# Side-chain swaps in a nanobody against a Flavobacterium competence protein

Target, a competence protein from Flavobacterium: MRVEATPNGKAICPGCTQQVVAKCGSKRIHHWAHQSNKNCDKWWEAETEWHRNWKKEFPLNWQEIIMRDEITGELHIADVRTDNNIIIEFQHSHIDTKEQASRESFYTNLIWVVDGTRLKNDFKRFQKGKYYFSSLMPQVFRTSFSYEIFPSNWIYRPVAVIFDFGRIETPKKSRHTKLYCLFPQRLNNEFIVAEISREAFIVSITKGNWLQRFENFINKIKAIEIAEREAFAALELIASRNNR

Starting nanobody, numbered sequentially along its chain: QVQLVESGGGLVQAGGSLRLSCAVSGRTLSDLAMGWFRQAPGKEREFVAGISYGGDTTYVADSAKGRFTISRDNAKNSVYLQMDSLKPEDTALYYCAAAFAGFGFDSRRAEDYDYWGQGTQVTVSS

The predicted pose of the binder on its target:
């Protein structure tokens, strides 16, 4: 159950049943925070407006889903868990690579959605860094230089990382905002980045065809890679013959 | 919220021509990949032609290659299927389809399209 934070408000965390307290102030947005995380999801963080606006795009019964680690007994609260077991985590604040790896290991079908505007220069770096994109197919790019485009702690993840460069203050216009999906699959050691609209992402997840589209795309990339390697091998054979 | 309305179907003699139109509302056509599919009675829906959301790339099924041309008019927010040299085998209900394009989209797969029109009947007499 979700309750909007108000001054002096109290509620119960649905995962650990601990009391959560409202954090309200003249310079802070209203949000809920645990009094202690000892018996609850140690990855839990205070909700922001960006985070809340993303979760609202999905059915309420997919939001804030309690999941138990069957080995450790720890409870975790997924931001979104779909009917076909995709986990979506919306990351606004800093996260170190050990914590990234822990979540990626626990959630078997994880997608990261990352606030690409967390630091003031992140968007400028992205805009300049788009220079390094080479077109592979419509709305799909390849690049050797993802470290010039995206924050370095996100470029080597084993799961899809979707960067949101939209502005929180204009949610209506955010559906026209393009998202950039950085794939874990490489193409001959190059990074693959796909542009997808916010609305297209939400529709694909909600319809339940994201996994099929993802797999179809990965298979296409693998086929392109094979074709490129075969073409290179053919050219090497020709060059070897001519050099004899 | 995306709405597609087909028009231009009808009865035509073999060897004749028809131009199907698909009016798009609710979104700018430049945001969408568009396709035409057809379904004859008792048969599975099949791909006819597609056009990328940038308009740079078109695809035509082998059965229609050289005879059918897909095009778009961004000012009218409409997509067209020009059908020439029509054959009785082209008789079918023709559907306009739209998708938010992106990775994993295959223009030939009906399952990859998010929005569909109601269809317009094309009947080719021998």
């Amino acid at each position: 159950m979700r309750v909007e934070a108000t001054p002096n408000g109290k509620a119960i965390c649905p995962g650990c049943t601990q009391q959560v307290v409202a954090k309200c102030g003249s310079k802070r947005i209203h949000h809920w925070a645990h009094q202690s995380n000892k018996n609850c999801d140690k990855w839990w963080e205070a909700e922001t407006e960006w985070h809340r606006n993303w979760k609202k795009e999905f059915p309420l019964n997919w939001q804030e889903i309690i999941m138990r680690d069957e080995i450790t007994g720890e409870l975790h609260i997924a931001d979104v868990r779909t009917d076909n077991n995709i986990i979506i985590e919306f990351q606004h604040s800093h996260i170190d690579t050990k914590e990234q790896a822990s979540r990626e290991s626990f959630y078997t079908n994880l997608i990261w959605v990352v606030d690409g505007t967390r630091l003031k220069n992140d968007f400028k770096r992205f805009q300049k860094g788009k220079y390094y994109f080479s077109s592979l197919m419509p709305q799909v790019f390849r690049t050797s230089f993802s470290y010039e485009i995206f924050p370095s702690n996100w470029i080597y993840r084993p799961v899809a990382v979707i960067f949101d460069f939209g502005r929180i203050e204009t949610p209506k216009k955010s559906r026209h905002t393009k998202l950039y999906c950085l794939f874990p699959q490489r193409l001959n050691n190059e990074f693959i980045v796909a542009e997808i609209s916010r609305e297209a992402f939400i529709v694909s997840i909600t319809k339940g065809n994201w996994l099929q589209r993802f797999e179809n795309f990965i298979n296409k990339i693998k086929a392109i890679e094979i074709a490129e390697r075969e073409a290179f091998a053919a050219l090497e054979l020709i060059a070897s013959r001519n050099n004899r | 919220q995306v709405q597609l309305v087909e028009s231009g179907g009808g009865l035509v003699q073999a060897g004749g021509s028809l131009r199907l139109s698909c009016a798009v509302s609710g979104r700018t056509l430049s945001d969408l990949a568009m396709g035409w599919f057809r379904q004859a009675p008792g048969k599975e829906r099949e791909f006819v032609a597609g056009i990328s959301y940038g308009g740079d790339t078109t695809y035509v099924a082998d059965s229609a290659k050289g005879r059918f041309t897909i095009s778009r008019d961004n000012a009218k927010n409409s997509v067209y299927l020009q059908m020439d040299s029509l054959k009785p085998e082209d008789t079918a209900l023709y559907y306009c389809a739209a998708a938010f394009a992106g990775f994993g989209f295959d223009s030939r797969r009906a399952e990859d399209y998010d929005y569909w029109g109601q269809g317009t009947q094309v009947t080719v007499s021998s």

All structures and binding outcomes here were predicted by computation, and none was measured in an assay.

1. With tryptophan in place of the binder's Tyr53 and tyrosine in place of its Phe103, the model predicted impaired binding. In the starting design, Tyr53 in CDR2 lay against the target's Gln139 and hydrogen-bonded to it. Phe103 in CDR3 sat in a hydrophobic patch formed by the target's Phe183, Ala194, Trp210, Phe214 and Phe217, with a backbone hydrogen bond to Arg213. The variant could not be placed reliably on the target. A hydroxyl may have been costly in that patch, but either swap could have been responsible.

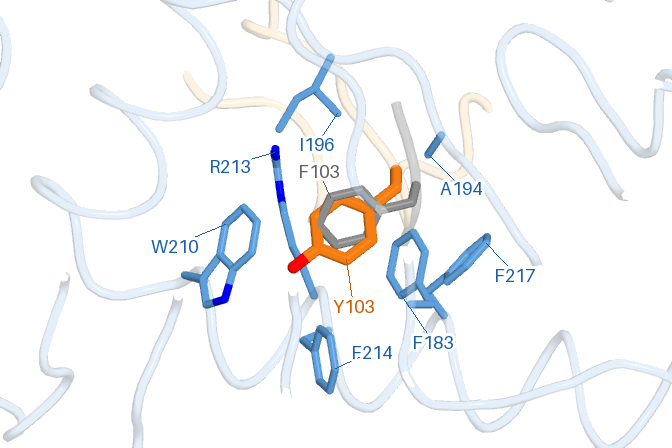
Tyrosine in place of Phe103 near the target's Phe183, Trp210, Phe214 and Phe217, with the old side chain gray, the new one orange and target residues blue. In every panel, a dashed line is a polar contact in that particular model; the text follows the consensus of the predictions, so the two can differ.

2. When introduced into the starting binder, tryptophan in place of Tyr53 and histidine in place of Phe103 weakened predicted binding. Again no dependable pose emerged. Histidine kept a flat ring but brought polar nitrogens, plausibly a poor match for the target's aromatic patch. Because Trp53 was present in both variants, its effect could not be separated from the changes at 103.

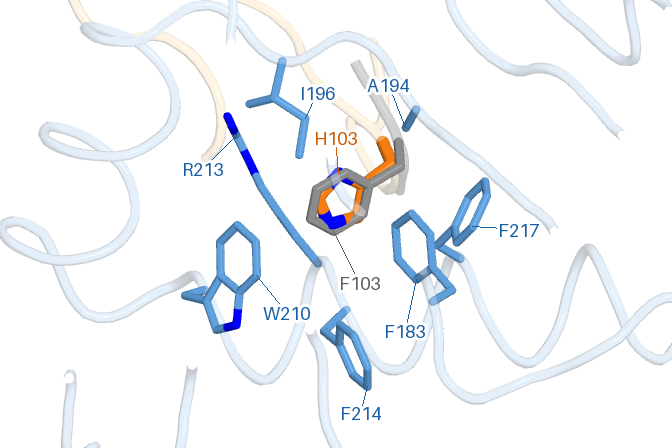
Histidine in place of Phe103, with the target's Phe183, Trp210, Phe214 and Phe217.

3. For methionine in place of the binder's Phe103 together with serine in place of its Tyr115, the computed verdict was unfavorable. Tyr115 in CDR3 had only grazed the target's Glu199 and Val203, whereas Phe103 had been well embedded. The variant's position on the target was uncertain, leaving no new contacts to interpret. With two rings removed at once, neither swap could be judged alone.

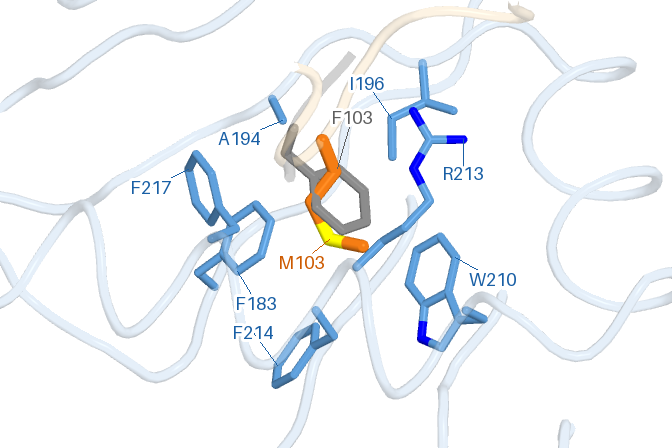
Methionine in place of Phe103, with the target's Phe183, Ile196, Trp210 and Phe217.

4. The variant with tryptophan in place of the binder's Phe103 underperformed the running best, still the starting design, in predicted binding. This swap alone was enough to leave the model without a convincing pose. Tryptophan offered more aromatic surface, but its larger, rigid ring system may not have fitted among the target's Phe183, Trp210, Phe214 and Phe217.

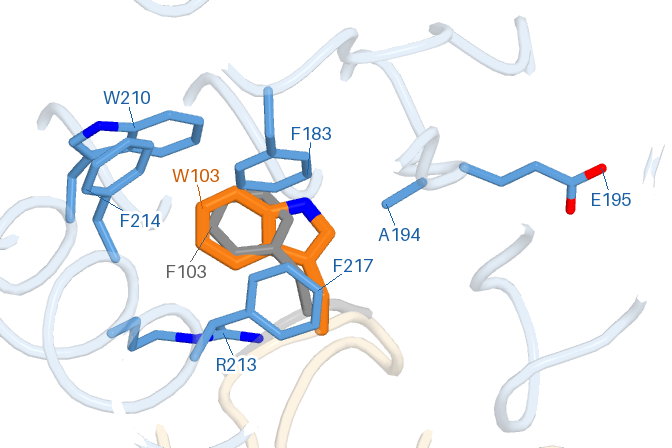
Tryptophan in place of Phe103, with the target's Phe183, Trp210, Phe214 and Phe217.

5. With lysine in place of the binder's Gly102 and aspartate in place of its Gly104, the model predicted greatly improved binding. These CDR3 glycines had made only glancing contact with the target helix bearing Arg213. Now Lys102 rested on the target's Ala200, while Asp104 packed against Arg213 and formed a salt bridge with it. The pose shifted, bringing the binder's Tyr53, Phe100 and Ala101 against the target's Lys178, Ser197 and Ile196, respectively. Phe103 lost its Ala194 contact and its backbone bond to Arg213. Charge pairing and a less flexible loop could both have helped, though neither swap was isolated. Both were carried forward in the new running best.

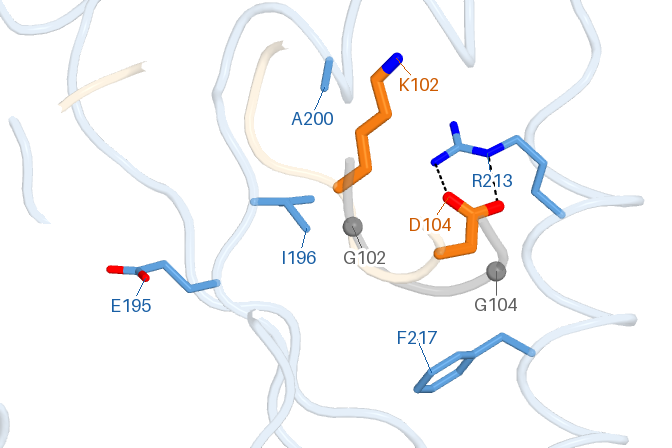
Lysine in place of Gly102 and aspartate in place of Gly104, with the target's Ile196, Ala200, Arg213 and Phe217.

6. Introducing serine in place of the binder's Phe103 severely impaired predicted binding. In the running best, the ring had nestled among the target's Phe183, Ile196, Trp210, Arg213, Phe214 and Phe217. With serine, no trustworthy pose was found. A short, polar side chain probably left this hydrophobic site unfilled.

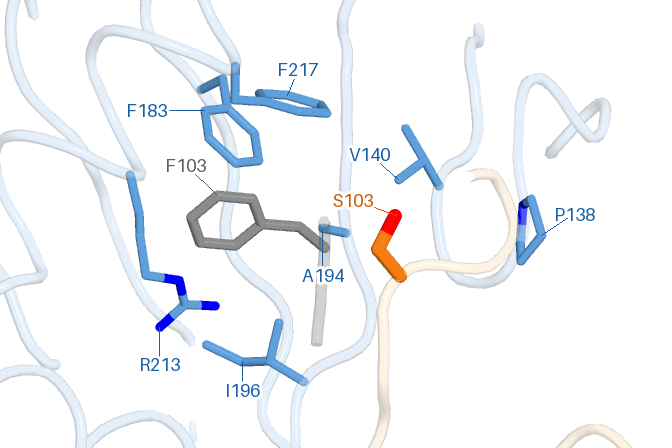
Serine in place of Phe103, laid onto the earlier design's pose, with the target's Phe183, Ile196, Arg213 and Phe217.

7. For methionine in place of the binder's Phe103, this time alongside Lys102 and Asp104, the computed verdict was favorable. Methionine touched the same target residues as the ring had and restored the backbone hydrogen bond to Arg213. The binder's Ser52 gained contact with the target's Pro138, Tyr53 hydrogen-bonded to Glu195, and Lys102 made a backbone hydrogen bond to Gln139. The previous variant-5 contacts with the target's Ser197, Ile196 and Ala200, from positions 100 to 102, were lost. A flexible, nonpolar chain may have filled the site while letting the loop settle. The contrast with variant 3 could have reflected Ser115 there or the different neighbors here. Met103 joined the running best.

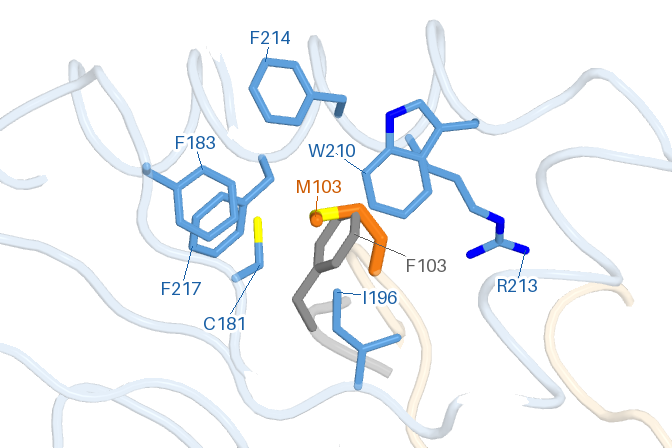
Methionine in place of Phe103, with the target's Phe183, Ile196, Trp210, Arg213, Phe214 and Phe217.

8. The variant with lysine in place of the binder's Phe100 and glutamine in place of its Glu111 fell far below the running best in predicted binding. Within CDR3, Phe100 had leaned on the target's Glu199, and Glu111 had only brushed Arg213. Although lysine might have paired with Glu199, the model found no reliable arrangement for the complex. Losing nonpolar packing at 100 or negative charge at 111 could each have mattered.

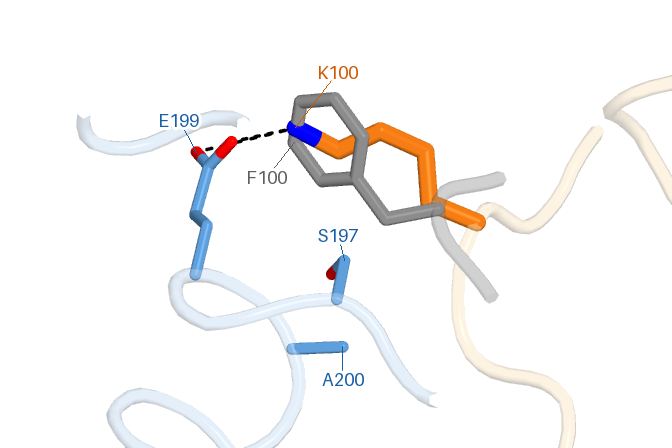
Lysine in place of Phe100, with the target's Ser197, Glu199 and Ala200.

9. With leucine in place of the binder's Phe100, the model predicted improved binding. Leucine kept the packing against the target's Glu199. Elsewhere, Arg27 in the binder's CDR1 gained a hydrogen bond to the backbone of the target's Arg175, while Tyr53 stopped packing on Lys178. The position apparently needed no aromatic ring, and a smaller nonpolar group may have let the neighboring loops seat better. Leu100 was carried forward in the running best.

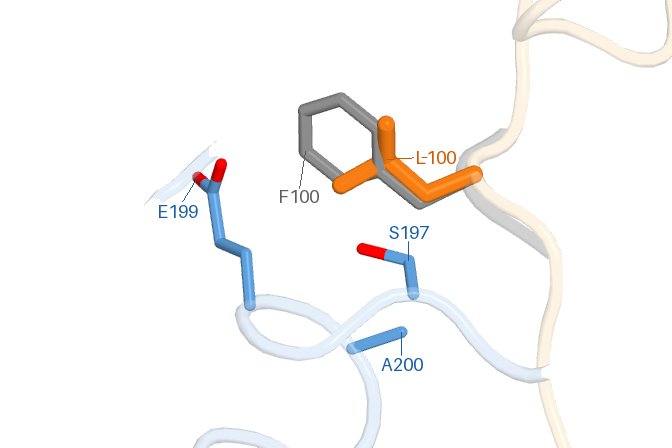
Leucine in place of Phe100, with the target's Ser197, Glu199 and Ala200.

10. Introducing asparagine in place of the binder's Asp31 sharply weakened predicted binding. This CDR1 aspartate had formed a salt bridge with Lys178 on a target strand, and the neutral amide made only a hydrogen bond there. The binder also lost Arg27's bond to His176, Tyr53's packing on Glu195 and Lys102's backbone bond to Gln139. New contacts with the target's Ile196 and Asn216 did not compensate. Since the two side chains were nearly the same size, the missing charge was the likeliest cause.

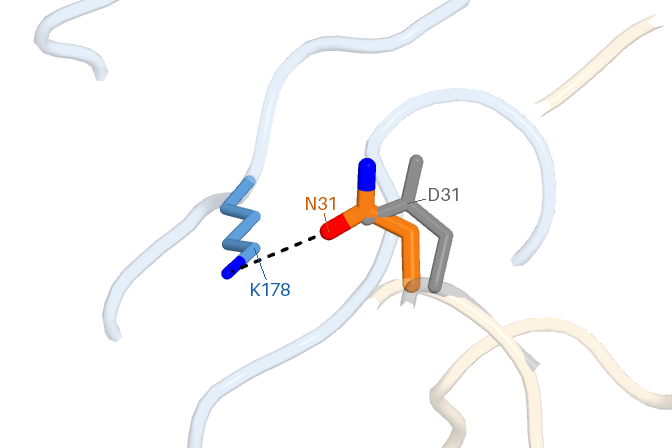
Asparagine in place of Asp31, with the target's Lys178.

11. For leucine in place of the binder's Ala101, the computed verdict was strongly unfavorable. This CDR3 alanine had shared a backbone-to-backbone hydrogen bond with Ser197 on a target strand. Leucine packed on the target's Ile196 instead, and Leu100 reached Ala200. However, the binder lost the Asp31 salt bridge to Lys178, Arg27's bond to Arg175 and Ser52's contact with Pro138. The added bulk probably pushed the loop off the strand, trading well-placed polar bonds for nonpolar contact.

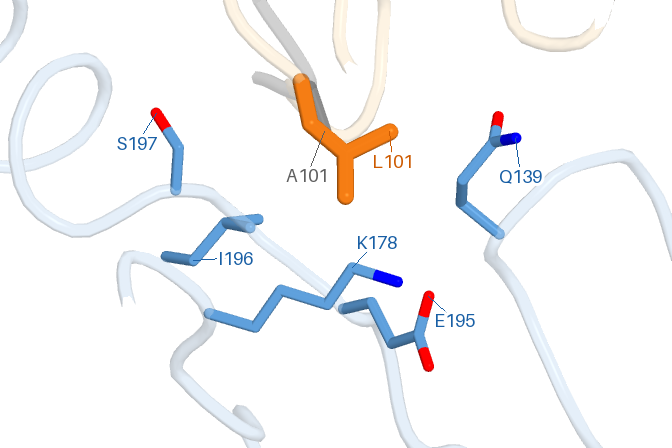
Leucine in place of Ala101, with the target's Lys178, Ile196 and Ser197.

12. The variant with glutamine in place of the binder's Tyr53 roughly paralleled the running best in predicted binding. Tyrosine had packed on the target's Gln139 and Glu195 and hydrogen-bonded to Lys178. Glutamine kept the Gln139 contact and bonded to Glu195 instead. The binder's Ala101 gained contact with Ile196, while the bonds from Arg27 to Arg175 and from Lys102 to Gln139 disappeared. This polar surface seemed to accept either hydrogen-bonding side chain, and Tyr53 stayed.

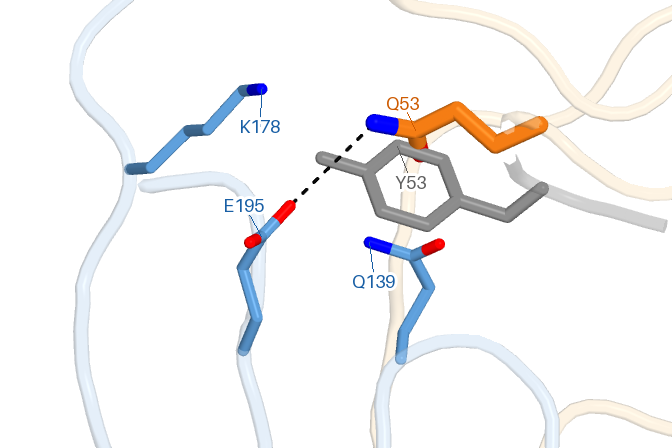
Glutamine in place of Tyr53, with the target's Gln139, Lys178 and Glu195.

13. With arginine in place of the binder's Tyr115, the model predicted greatly impaired binding. Tyrosine had only skimmed the target's Glu199, and arginine made no lasting contact with the target despite that nearby negative charge. The binder lost Arg27's bond to Arg175, Tyr53's packing on Glu195 and Lys102's bond to Gln139. The direct contacts at 115 did not explain so large a drop. Tyrosine may have supported the shape of CDR3, which would also fit variant 3.

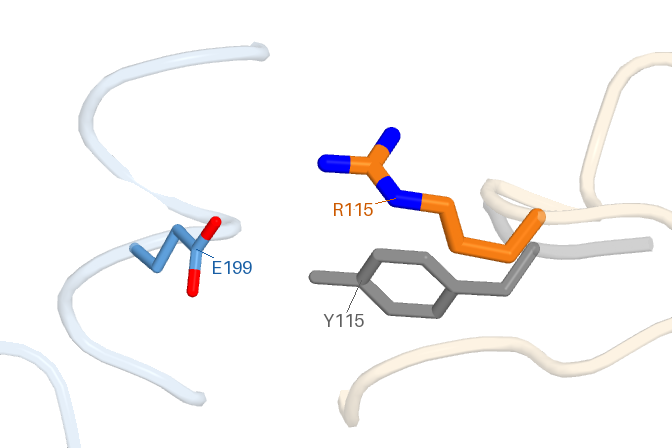
Arginine in place of Tyr115, with the target's Glu199.

14. Introducing aspartate in place of the binder's Ser52 weakened predicted binding. Both versions of this CDR2 residue rested on the target's Pro138. Contacts with the target's Ile196 and Asn216 appeared, but Tyr53 stopped packing on Glu195, Asp104 left Phe217, and Lys102 lost its bond to Gln139. Proline offered the carboxylate no partner, so the added charge may have unsettled the surrounding fit.

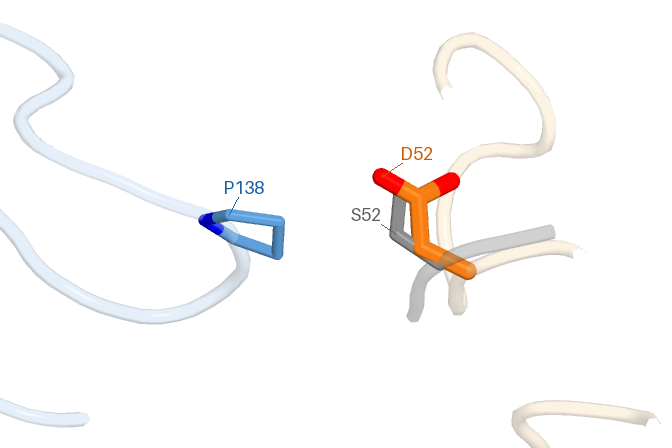
Aspartate in place of Ser52, with the target's Pro138.

The best design overall was variant 9, carrying Leu100, Lys102, Met103 and Asp104. Its interface was modelled with confidence, and it was predicted to bind far better than the starting nanobody.

Final design: QVQLVESGGGLVQAGGSLRLSCAVSGRTLSDLAMGWFRQAPGKEREFVAGISYGGDTTYVADSAKGRFTISRDNAKNSVYLQMDSLKPEDTALYYCAAALAKMDFDSRRAEDYDYWGQGTQVTVSS

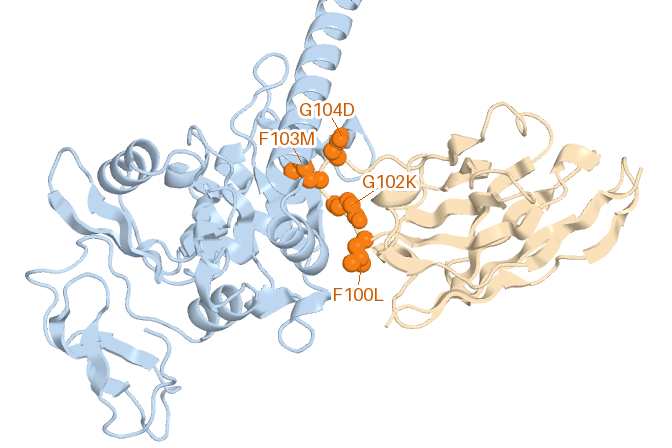
The whole final complex, with the target pale blue, the binder pale orange and the side chains that differ from the start as orange spheres.

The predictions favored a medium-sized nonpolar side chain at binder position 103, against the target's Phe183, Trp210, Phe214 and Phe217. Methionine did best once Lys102 and Asp104, which were only tested as a pair, were present. Leucine at 100 suited the contact with the target's Glu199, and a small alanine at 101 allowed backbone pairing with Ser197.

Around this core, the predictions favored complementary charges. In the final model, the binder's Asp31 paired with the target's Lys178, Arg27 with Glu199, Asp104 with Lys220 and Asp112 with Arg213, although only Asp31's charge was tested alone. Position 53 accepted tyrosine or glutamine. The changes to avoid, by these predictions, were serine or tryptophan at 103, extra bulk at 101, loss of charge at 31, an acid at 52, and arginine in place of the seemingly peripheral Tyr115.